# Nanobody mutations against a bacterial STAS domain-containing protein

Target, a bacterial STAS domain-containing protein: MNIQLRSSAKGYRLSLAGEIGYAQVNELYQVAQQIAENPKPTTIEWENLHAIHYAGVQVLMALGKSLQNHNLPLRYKEPAPDLYAQLERYGLWQAMIES

Starting nanobody, numbered sequentially along the chain: QVQLQESGGGLVQAGGSLTLSCAVSGLTLSTLLMGWFRQAPGKEREFVAAISEGGRATYYTDSVKGRFTISRDNAKNTVFLQMNSLKPEDTAVYYCAAQDDDDNVLTRYPADYDYWGQGTQVTVSS

Predicted structure:
Amino acid sequence: MNIQLRSSAKGYRLSLAGEIGYAQVNELYQVAQQIAENPKPTTIEWENLHAIHYAGVQVLMALGKSLQNHNLPLRYKEPAPDLYAQLERYGLWQAMIES
Amino acid sequence: QVQLQESGGGLVQAGGSLTLSCAVSGLTLSTLLMGWFRQAPGKEREFVAAISEGGRATYYTDSVKGRFTISRDNAKNTVFLQMNSLKPEDTAVYYCAAQDDDDNVLTRYPADYDYWGQGTQVTVSS
């Protein structure tokens, strides 16, 4: 289970685990579309995510922008060390948090 | 009772440096996600920087990236904001903020921070 969406009292919790490679990007996109269709504050839980393809990062950034247009936040829990290093090396961490 | 107390503000010339400190009491710093915000006269409070409870992840607003560094010293229960290459636009009251340790998220939104300090004035002259 690499991608799991659930509702909570504070909005959506989107759990990402394992690896979001190119093969998983379409599933992530479909979940992002579900969120965009009924937008709520959304928290990304990725403490168990070890790697994410750039296309998956683009999906998350697009989701953040979509929620921002509704004045709703996209929030991130702290990423695992390996994922944080990947995102920072490619200059993606700052861009994702800002979107 | 959680308390945040900022210090280290002052008057500095453009291009200069300051280090702000935020002393935390009432909770153990290592369990808190911490942030710095600032408010210039006549403007809304704006996000400056945040640091995760583990200290591993940081986040900065674009206008300060590369010039400011947030850090933490858990042994001193203190968070720091090192401000280099200061510009007149950095003039503001700087606030330290902390989240409840129940749902720490890296965020620029003031509403996600539960505890606030009283602020320290930073004035950058041209």

All structures and outcomes here were predicted by computation, and none was tested experimentally.

## Gly54→Ser and Ala57→Val

The modeled complex suggested that Gly54→Ser with Ala57→Val, both in CDR2, tightened binding relative to the starting design. Gly54 had only grazed the target's Glu78, whereas serine hydrogen-bonded to it. Val57 kept alanine's contacts with target Tyr84 and Trp93 and also reached Glu78 and Pro79. Either the new hydroxyl or the fuller hydrophobic packing could have helped. This mutant became the reference, the design on which further mutations were made and judged.

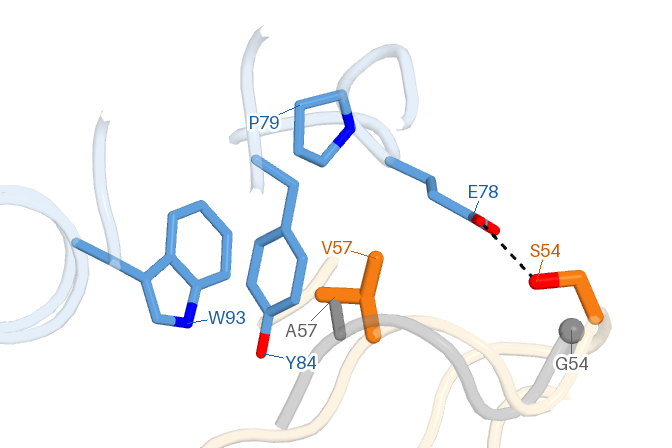
Ala57→Val and Gly54→Ser near target Glu78, Pro79, Tyr84 and Trp93, with old side chains gray, new ones orange and target residues blue. These views use one predicted model apiece and draw its polar contacts as dashes; only those that persist from model to model count as bonds in the text.

## Ser52→Asn and Ser54→Thr

With Ser52→Asn and Ser54→Thr, predicted binding deteriorated sharply. Both CDR2 serines had hydrogen-bonded to target Glu78. Their replacements could also donate hydrogen bonds but were bulkier, perhaps too much so for the space around that carboxylate. The mutant could not be placed reliably on the target, and both serines stayed.

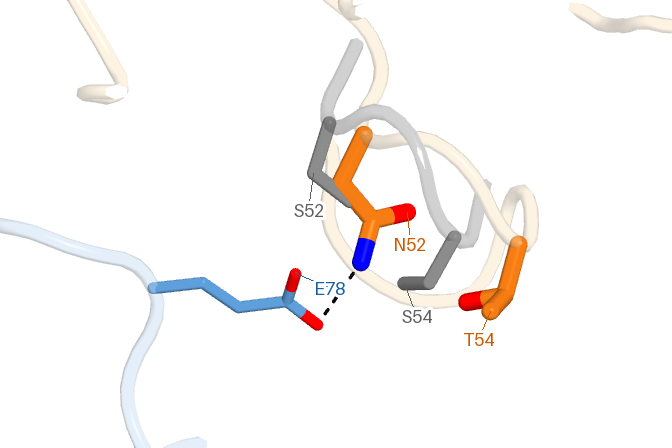
Ser52→Asn and Ser54→Thr beside target Glu78.

## Arg108→Asn and Asp112→Gln

Taking on Arg108→Asn and Asp112→Gln in CDR3 was expected to impair engagement with the target. Arg108 had hydrogen-bonded to the backbone of target Glu98, and the shorter asparagine found no lasting partner. Neutral Gln112 gave up the salt bridge to target Arg75 and only brushed it. A new salt bridge from binder Asp101 to target Lys10 apparently did not compensate, and the reference stood.

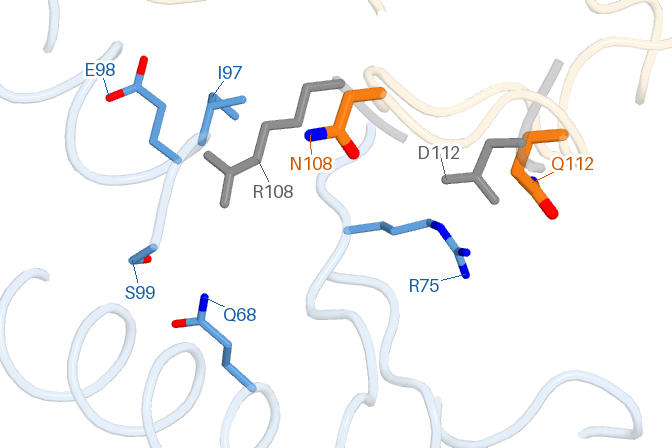
Arg108→Asn and Asp112→Gln with target Gln68, Arg75, Ile97, Glu98 and Ser99.

## Ser54→Leu and Asp112→Tyr

The sequence containing Ser54→Leu and Asp112→Tyr was predicted to bind far more loosely. Leucine could not replace serine's hydrogen bond to target Glu78, and tyrosine lacked the charge that had paired with target Arg75. No dependable complex emerged, so the loss of these polar links was only a plausible cause. Neither mutation was kept.

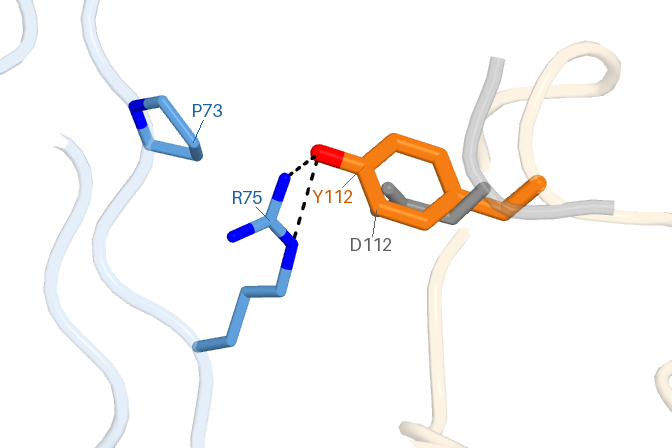
Asp112→Tyr near target Pro73 and Arg75.

## Val105→Ile and Tyr113→Phe

In the Val105→Ile, Tyr113→Phe mutant, the modeled hold on the target was stronger. Val105 in CDR3 had rested against the target strand at Arg75, Tyr76 and Lys77; isoleucine kept Arg75 and Lys77 but traded Tyr76 for Thr43. Neither residue at binder position 113 made sustained contact.

Elsewhere, binder Asn104 gained a main-chain hydrogen bond with target Glu78, while Leu106 met that glutamate and Tyr109 met target Arg75. In CDR2, Glu53 no longer lay near the like-charged target Glu78, although Ser52 and Val57 lost some packing. The interface seemed to have settled more favorably, and both mutations entered the reference.

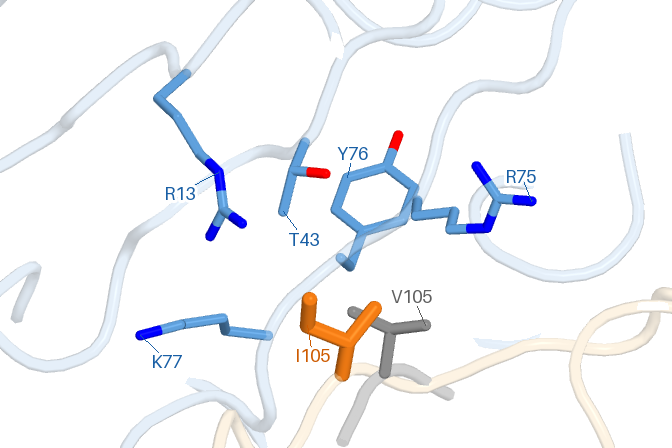
Val105→Ile with target Arg13, Thr43, Arg75, Tyr76 and Lys77.

## Gln99→Leu

The computed verdict on Gln99→Leu was a gain in binding. This CDR3 position did not consistently touch the target before or after. However, binder Arg108 now lay against target Glu98 and binder Tyr109 hydrogen-bonded to the backbone of target Leu74, while Ile105 left target Thr43. Leucine may have acted indirectly by shaping the loop. It was carried forward.

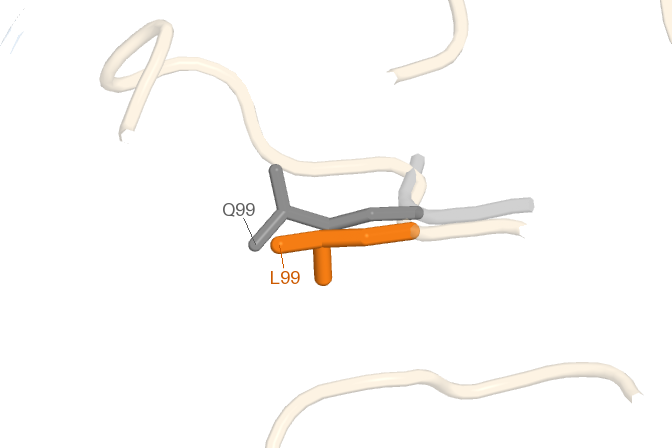
Gln99→Leu, with no target residue close enough to draw.

## Leu32→Ala

The model suggested that Leu32→Ala left binding about the same. Neither side chain at this CDR1 position engaged the target, and the only addition was a contact between framework Asp62 and target Glu98. Leucine's bulk seemed to matter little here, and the reference retained it.

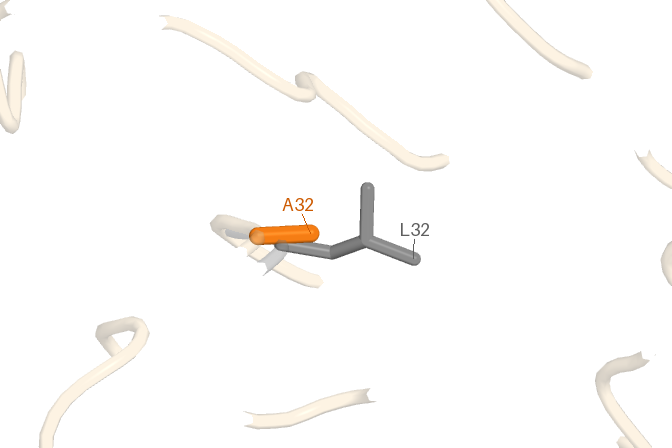
Leu32→Ala, with no target residue within drawing range.

## Asp103→Glu and Asp112→Thr

Predicted binding fell steeply with Asp103→Glu and Asp112→Thr in CDR3. Glu103 preserved the salt bridge to target Arg13, but Thr112 lost the one to target Arg75 and scarcely reached it. Binder Arg108 and Tyr109 also lost their hydrogen bonds to the target backbone at Ile97, Glu98 and Leu74. Removing the charge at 112 may have loosened this stretch of loop, though Glu103 could have contributed. Both were discarded.

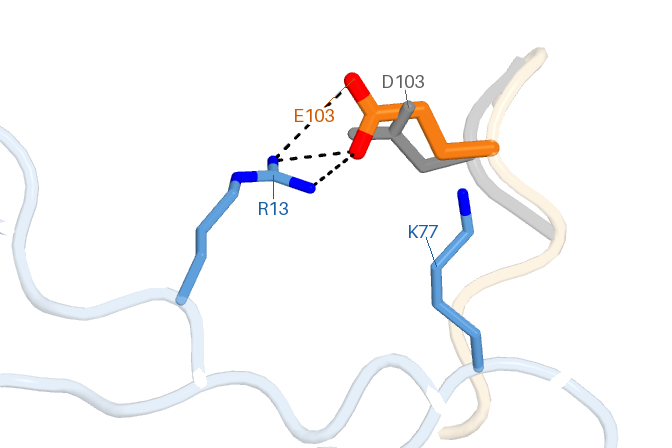
Asp103→Glu near target Arg13 and Lys77.

## Tyr59→Asp and Ile105→Val

Introducing Tyr59→Asp and Ile105→Val was expected to impair engagement severely. Tyr59 in CDR2 had lain against target Trp93 and Ile97, and Ile105 against target Arg75. The mutant had no trustworthy binding position. Since earlier designs had accommodated Val105, the likelier cause was a small acid replacing an aromatic ring beside hydrophobic residues. The reference was unchanged.

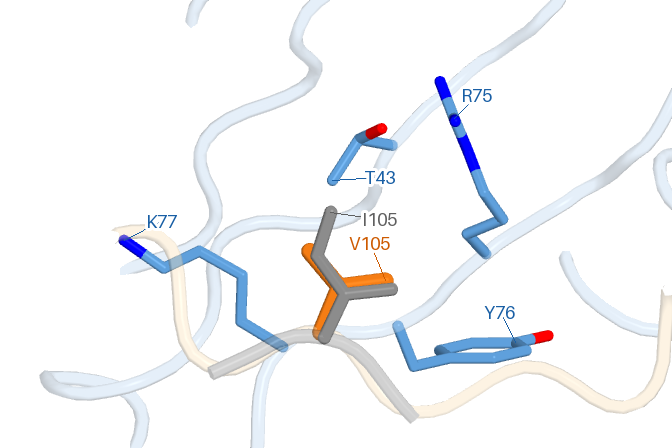
Ile105→Val with target Thr43, Arg75, Tyr76 and Lys77.

## Tyr109→His

The sequence carrying Tyr109→His bound more loosely in the prediction. Tyrosine had rested on target Pro73 and hydrogen-bonded to the backbone of target Leu74. Histidine lost that bond and barely reached the proline, and binder Arg108 lost its bond to target Ile97. This single mutation suggested that tyrosine's ring and distal hydroxyl fitted the site better than a shorter imidazole. Tyr109 stayed.

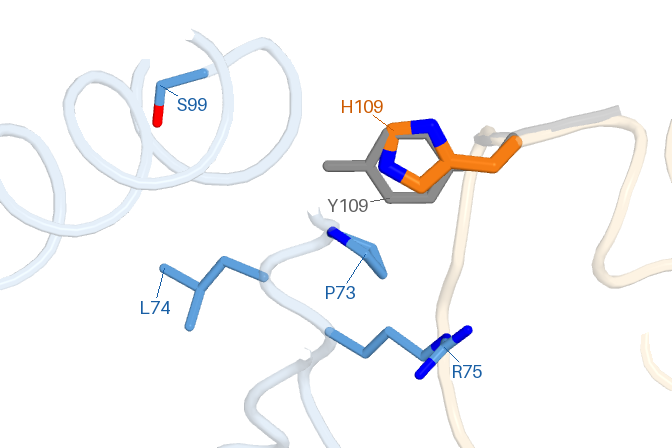
Tyr109→His with target Pro73, Leu74, Arg75 and Ser99.

## Asp103→Glu and Tyr109→Lys

In the Asp103→Glu, Tyr109→Lys mutant, the predicted hold was weaker. Glu103 again kept the salt bridge to target Arg13, but flexible Lys109 replaced neither of tyrosine's interactions, perhaps also disfavored by the nearby target Arg75. Binder Leu106 gained contact with target Ile97, while binder Arg56, Asn104 and Arg108 lost hydrogen bonds to target Pro79, Glu78 and Ile97, respectively. The pair was dropped.

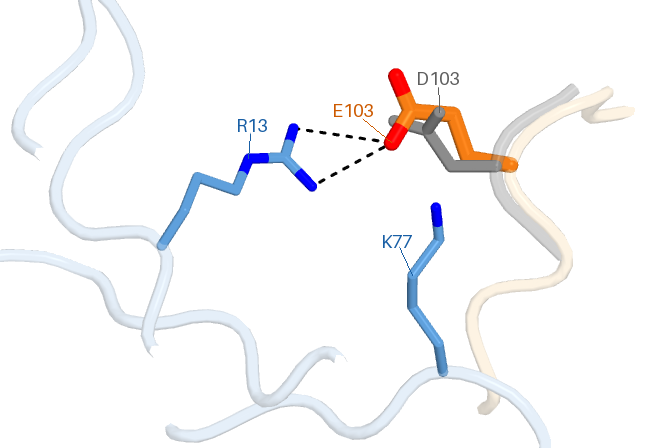
Asp103→Glu beside target Arg13 and Lys77.

## Leu106→Asn and Arg108→Phe

The computed result for Leu106→Asn with Arg108→Phe was a large loss of binding. Leu106 had paired its backbone with target Tyr76 and set its side chain against target Glu78 and Trp93. Arg108 had hydrogen-bonded to the backbone of target Ile97 and Glu98. Asparagine probably suited the tryptophan poorly, and a phenyl ring could not donate arginine's hydrogen bonds. The modeled arrangement was too uncertain to reveal new contacts, and neither mutation was retained.

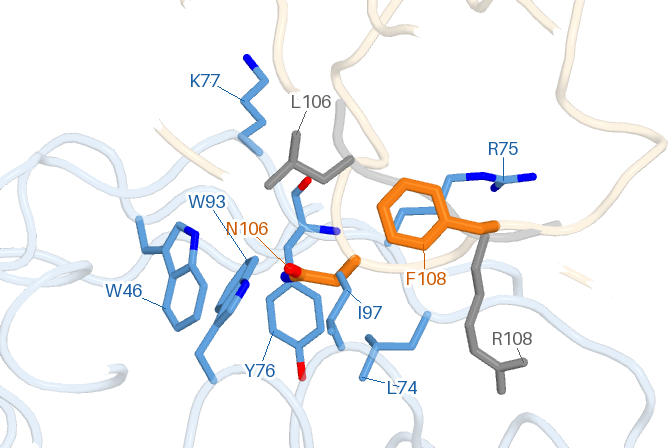
Leu106→Asn and Arg108→Phe laid onto the reference's pose, with target residues including Tyr76, Lys77, Trp93 and Ile97.

## Tyr59→Glu and Tyr109→Trp

The modeled complex indicated that Tyr59→Glu with Tyr109→Trp greatly loosened binding. Glu59 still touched target Ile97 but lost Trp93. Trp109 spread across target Asn71, Leu72 and Pro73 without the hydrogen bond to Leu74. Binder Arg108 exchanged its backbone bond to target Glu98 for a salt bridge, while binder Lys65 left target Gln94 and Asn104 lost a hydrogen bond to target Glu78. An acid at 59 again looked ill suited, though Trp109 may have shared the cost. The reference stood.

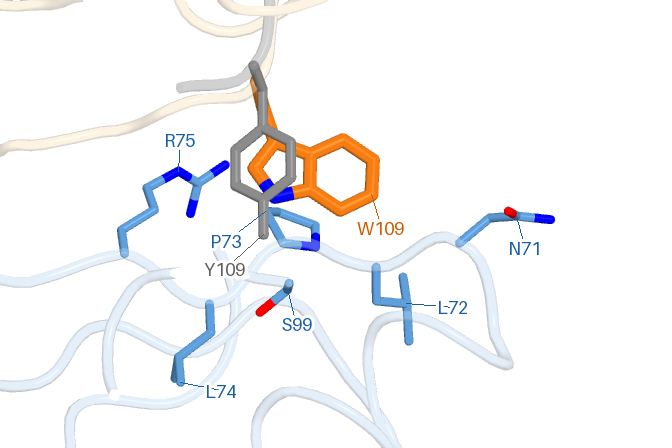
Tyr109→Trp with target Asn71, Leu72, Pro73, Leu74, Arg75 and Ser99.

## Tyr59→Phe and Asp102→Ser

With Tyr59→Phe and Asp102→Ser, predicted binding improved over the reference. Phe59 stayed against target Ile97 but lost Trp93, and CDR3 position 102 had no regular partner either way. Binder Leu106 gained contact with target Lys77, while Asn104 lost a hydrogen bond to target Glu78 but kept its main-chain pairing. These contacts did not clearly explain the gain, although phenylalanine, unlike the acids, preserved a nonpolar ring beside the isoleucine. Both mutations joined the reference.

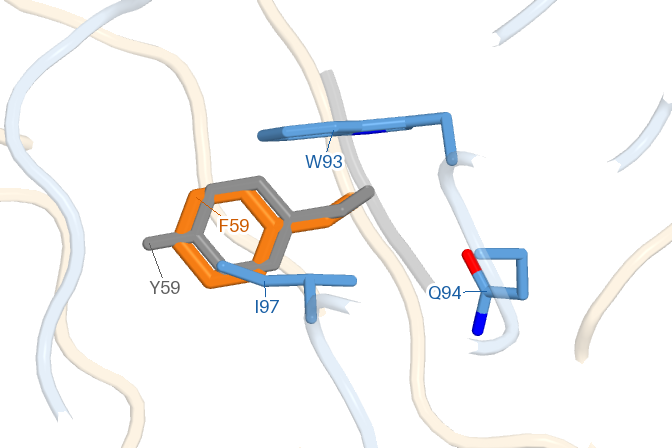
Tyr59→Phe with target Trp93, Gln94 and Ile97.

## Val57→Lys and Tyr109→Phe

Adopting Val57→Lys and Tyr109→Phe was expected to weaken engagement drastically. Val57 had nestled against target Glu78, Tyr84 and Trp93, where a long, charged lysine probably fitted badly despite the neighboring acid. Phe109 lacked the hydroxyl for bonding to target Leu74. The prediction settled on no credible complex, leaving the two effects unresolved, and both mutations were rejected.

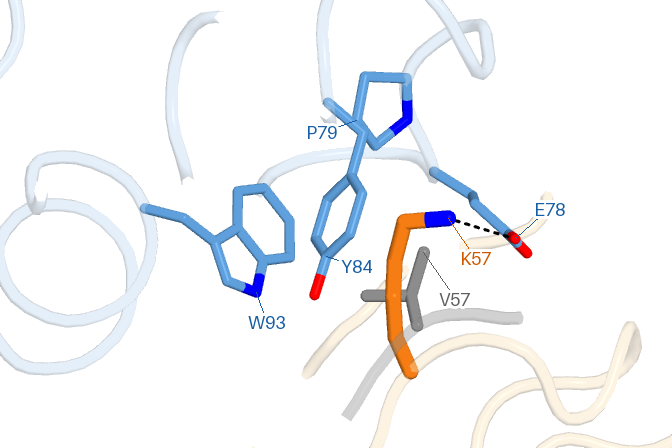
Val57→Lys with target Glu78, Pro79, Tyr84 and Trp93.

## Asn104→Arg and Tyr109→Trp

The sequence with Asn104→Arg and Tyr109→Trp was modeled as binding more loosely. Arg104 kept the main-chain hydrogen bond with target Glu78 but formed no salt bridge to it. Trp109 covered target Leu72 and Pro73, again without bonding to Leu74. A larger ring apparently could not make up for that bond, and the reference was kept.

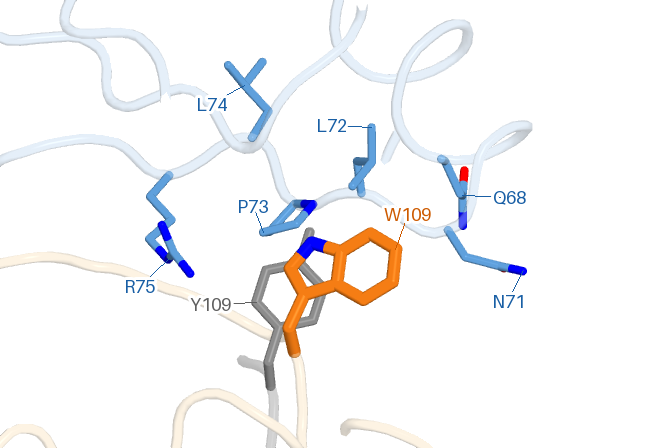
Tyr109→Trp with target Gln68, Asn71, Leu72, Pro73, Leu74 and Arg75.

## Asn104→Glu and Tyr109→Leu

In the Asn104→Glu, Tyr109→Leu mutant, the computed hold was weaker. The main-chain bond from position 104 to target Glu78 survived this reversal of charge too. Leu109 only skimmed target Pro73 and Arg75 and made no bond to Leu74. Binder Ile105 also left target Lys77, and Arg108 lost its bonds to the backbone of target Ile97 and Ser99. Losing tyrosine was a plausible cause, though not an isolated one. Neither mutation was carried forward.

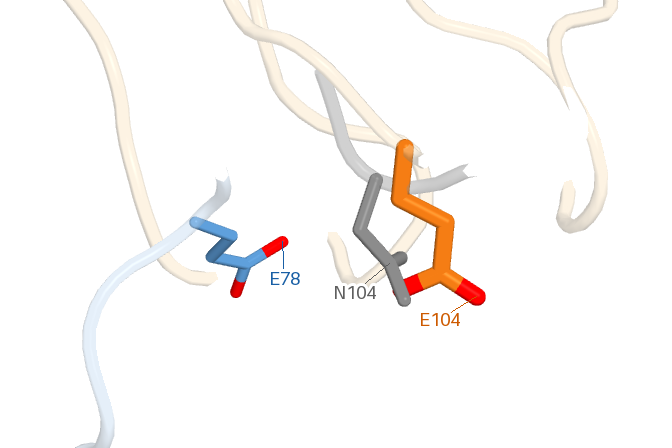
Asn104→Glu beside target Glu78.

## The final design

The best design overall carried Gly54→Ser, Ala57→Val, Tyr59→Phe, Gln99→Leu, Asp102→Ser, Val105→Ile and Tyr113→Phe. It was predicted to bind far better than the starting nanobody, with moderate confidence in the modeled interface.

Final sequence: QVQLQESGGGLVQAGGSLTLSCAVSGLTLSTLLMGWFRQAPGKEREFVAAISESGRVTFYTDSVKGRFTISRDNAKNTVFLQMNSLKPEDTAVYYCAALDDSDNILTRYPADFDYWGQGTQVTVSS

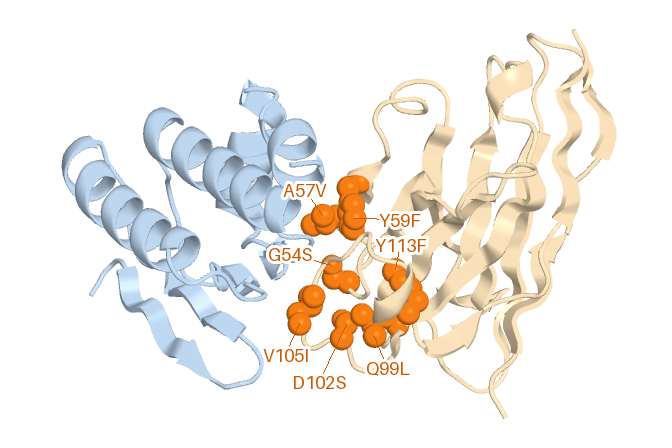
The whole final complex, with the target pale blue, the binder pale orange and side chains that differ from the start as orange spheres.

## What the predictions favored for this target

Around the target's Glu78 loop, the predictions favored small hydroxyl donors at binder positions 52 and 54, with Arg56 supplying a salt bridge. Against the helical residues Tyr84, Trp93 and Ile97, they favored nonpolar side chains: compact Val57, aromatic Phe59 and Leu106. Binder Thr58 and Tyr60 added backbone hydrogen bonds to target Trp93 and Gln94.

Along the target strand, CDR3 positions 104 and 106 paired through their main chains with Glu78 and Tyr76, and branched Ile105 lay against Arg75 and Lys77. The preferred polar anchors were Arg108 for the target's C-terminal backbone, Tyr109 for Pro73 and Leu74, and Asp112 for Arg75. Leu99 was favored without direct contact.

The changes to avoid were larger side chains at 52 or 54, lysine at 57, acids at 59, a polar residue at 106, and replacements of Arg108, Tyr109 or Asp112. Of these warnings, only the one for Tyr109 was backed by a single mutation; the rest were inferred from pairs.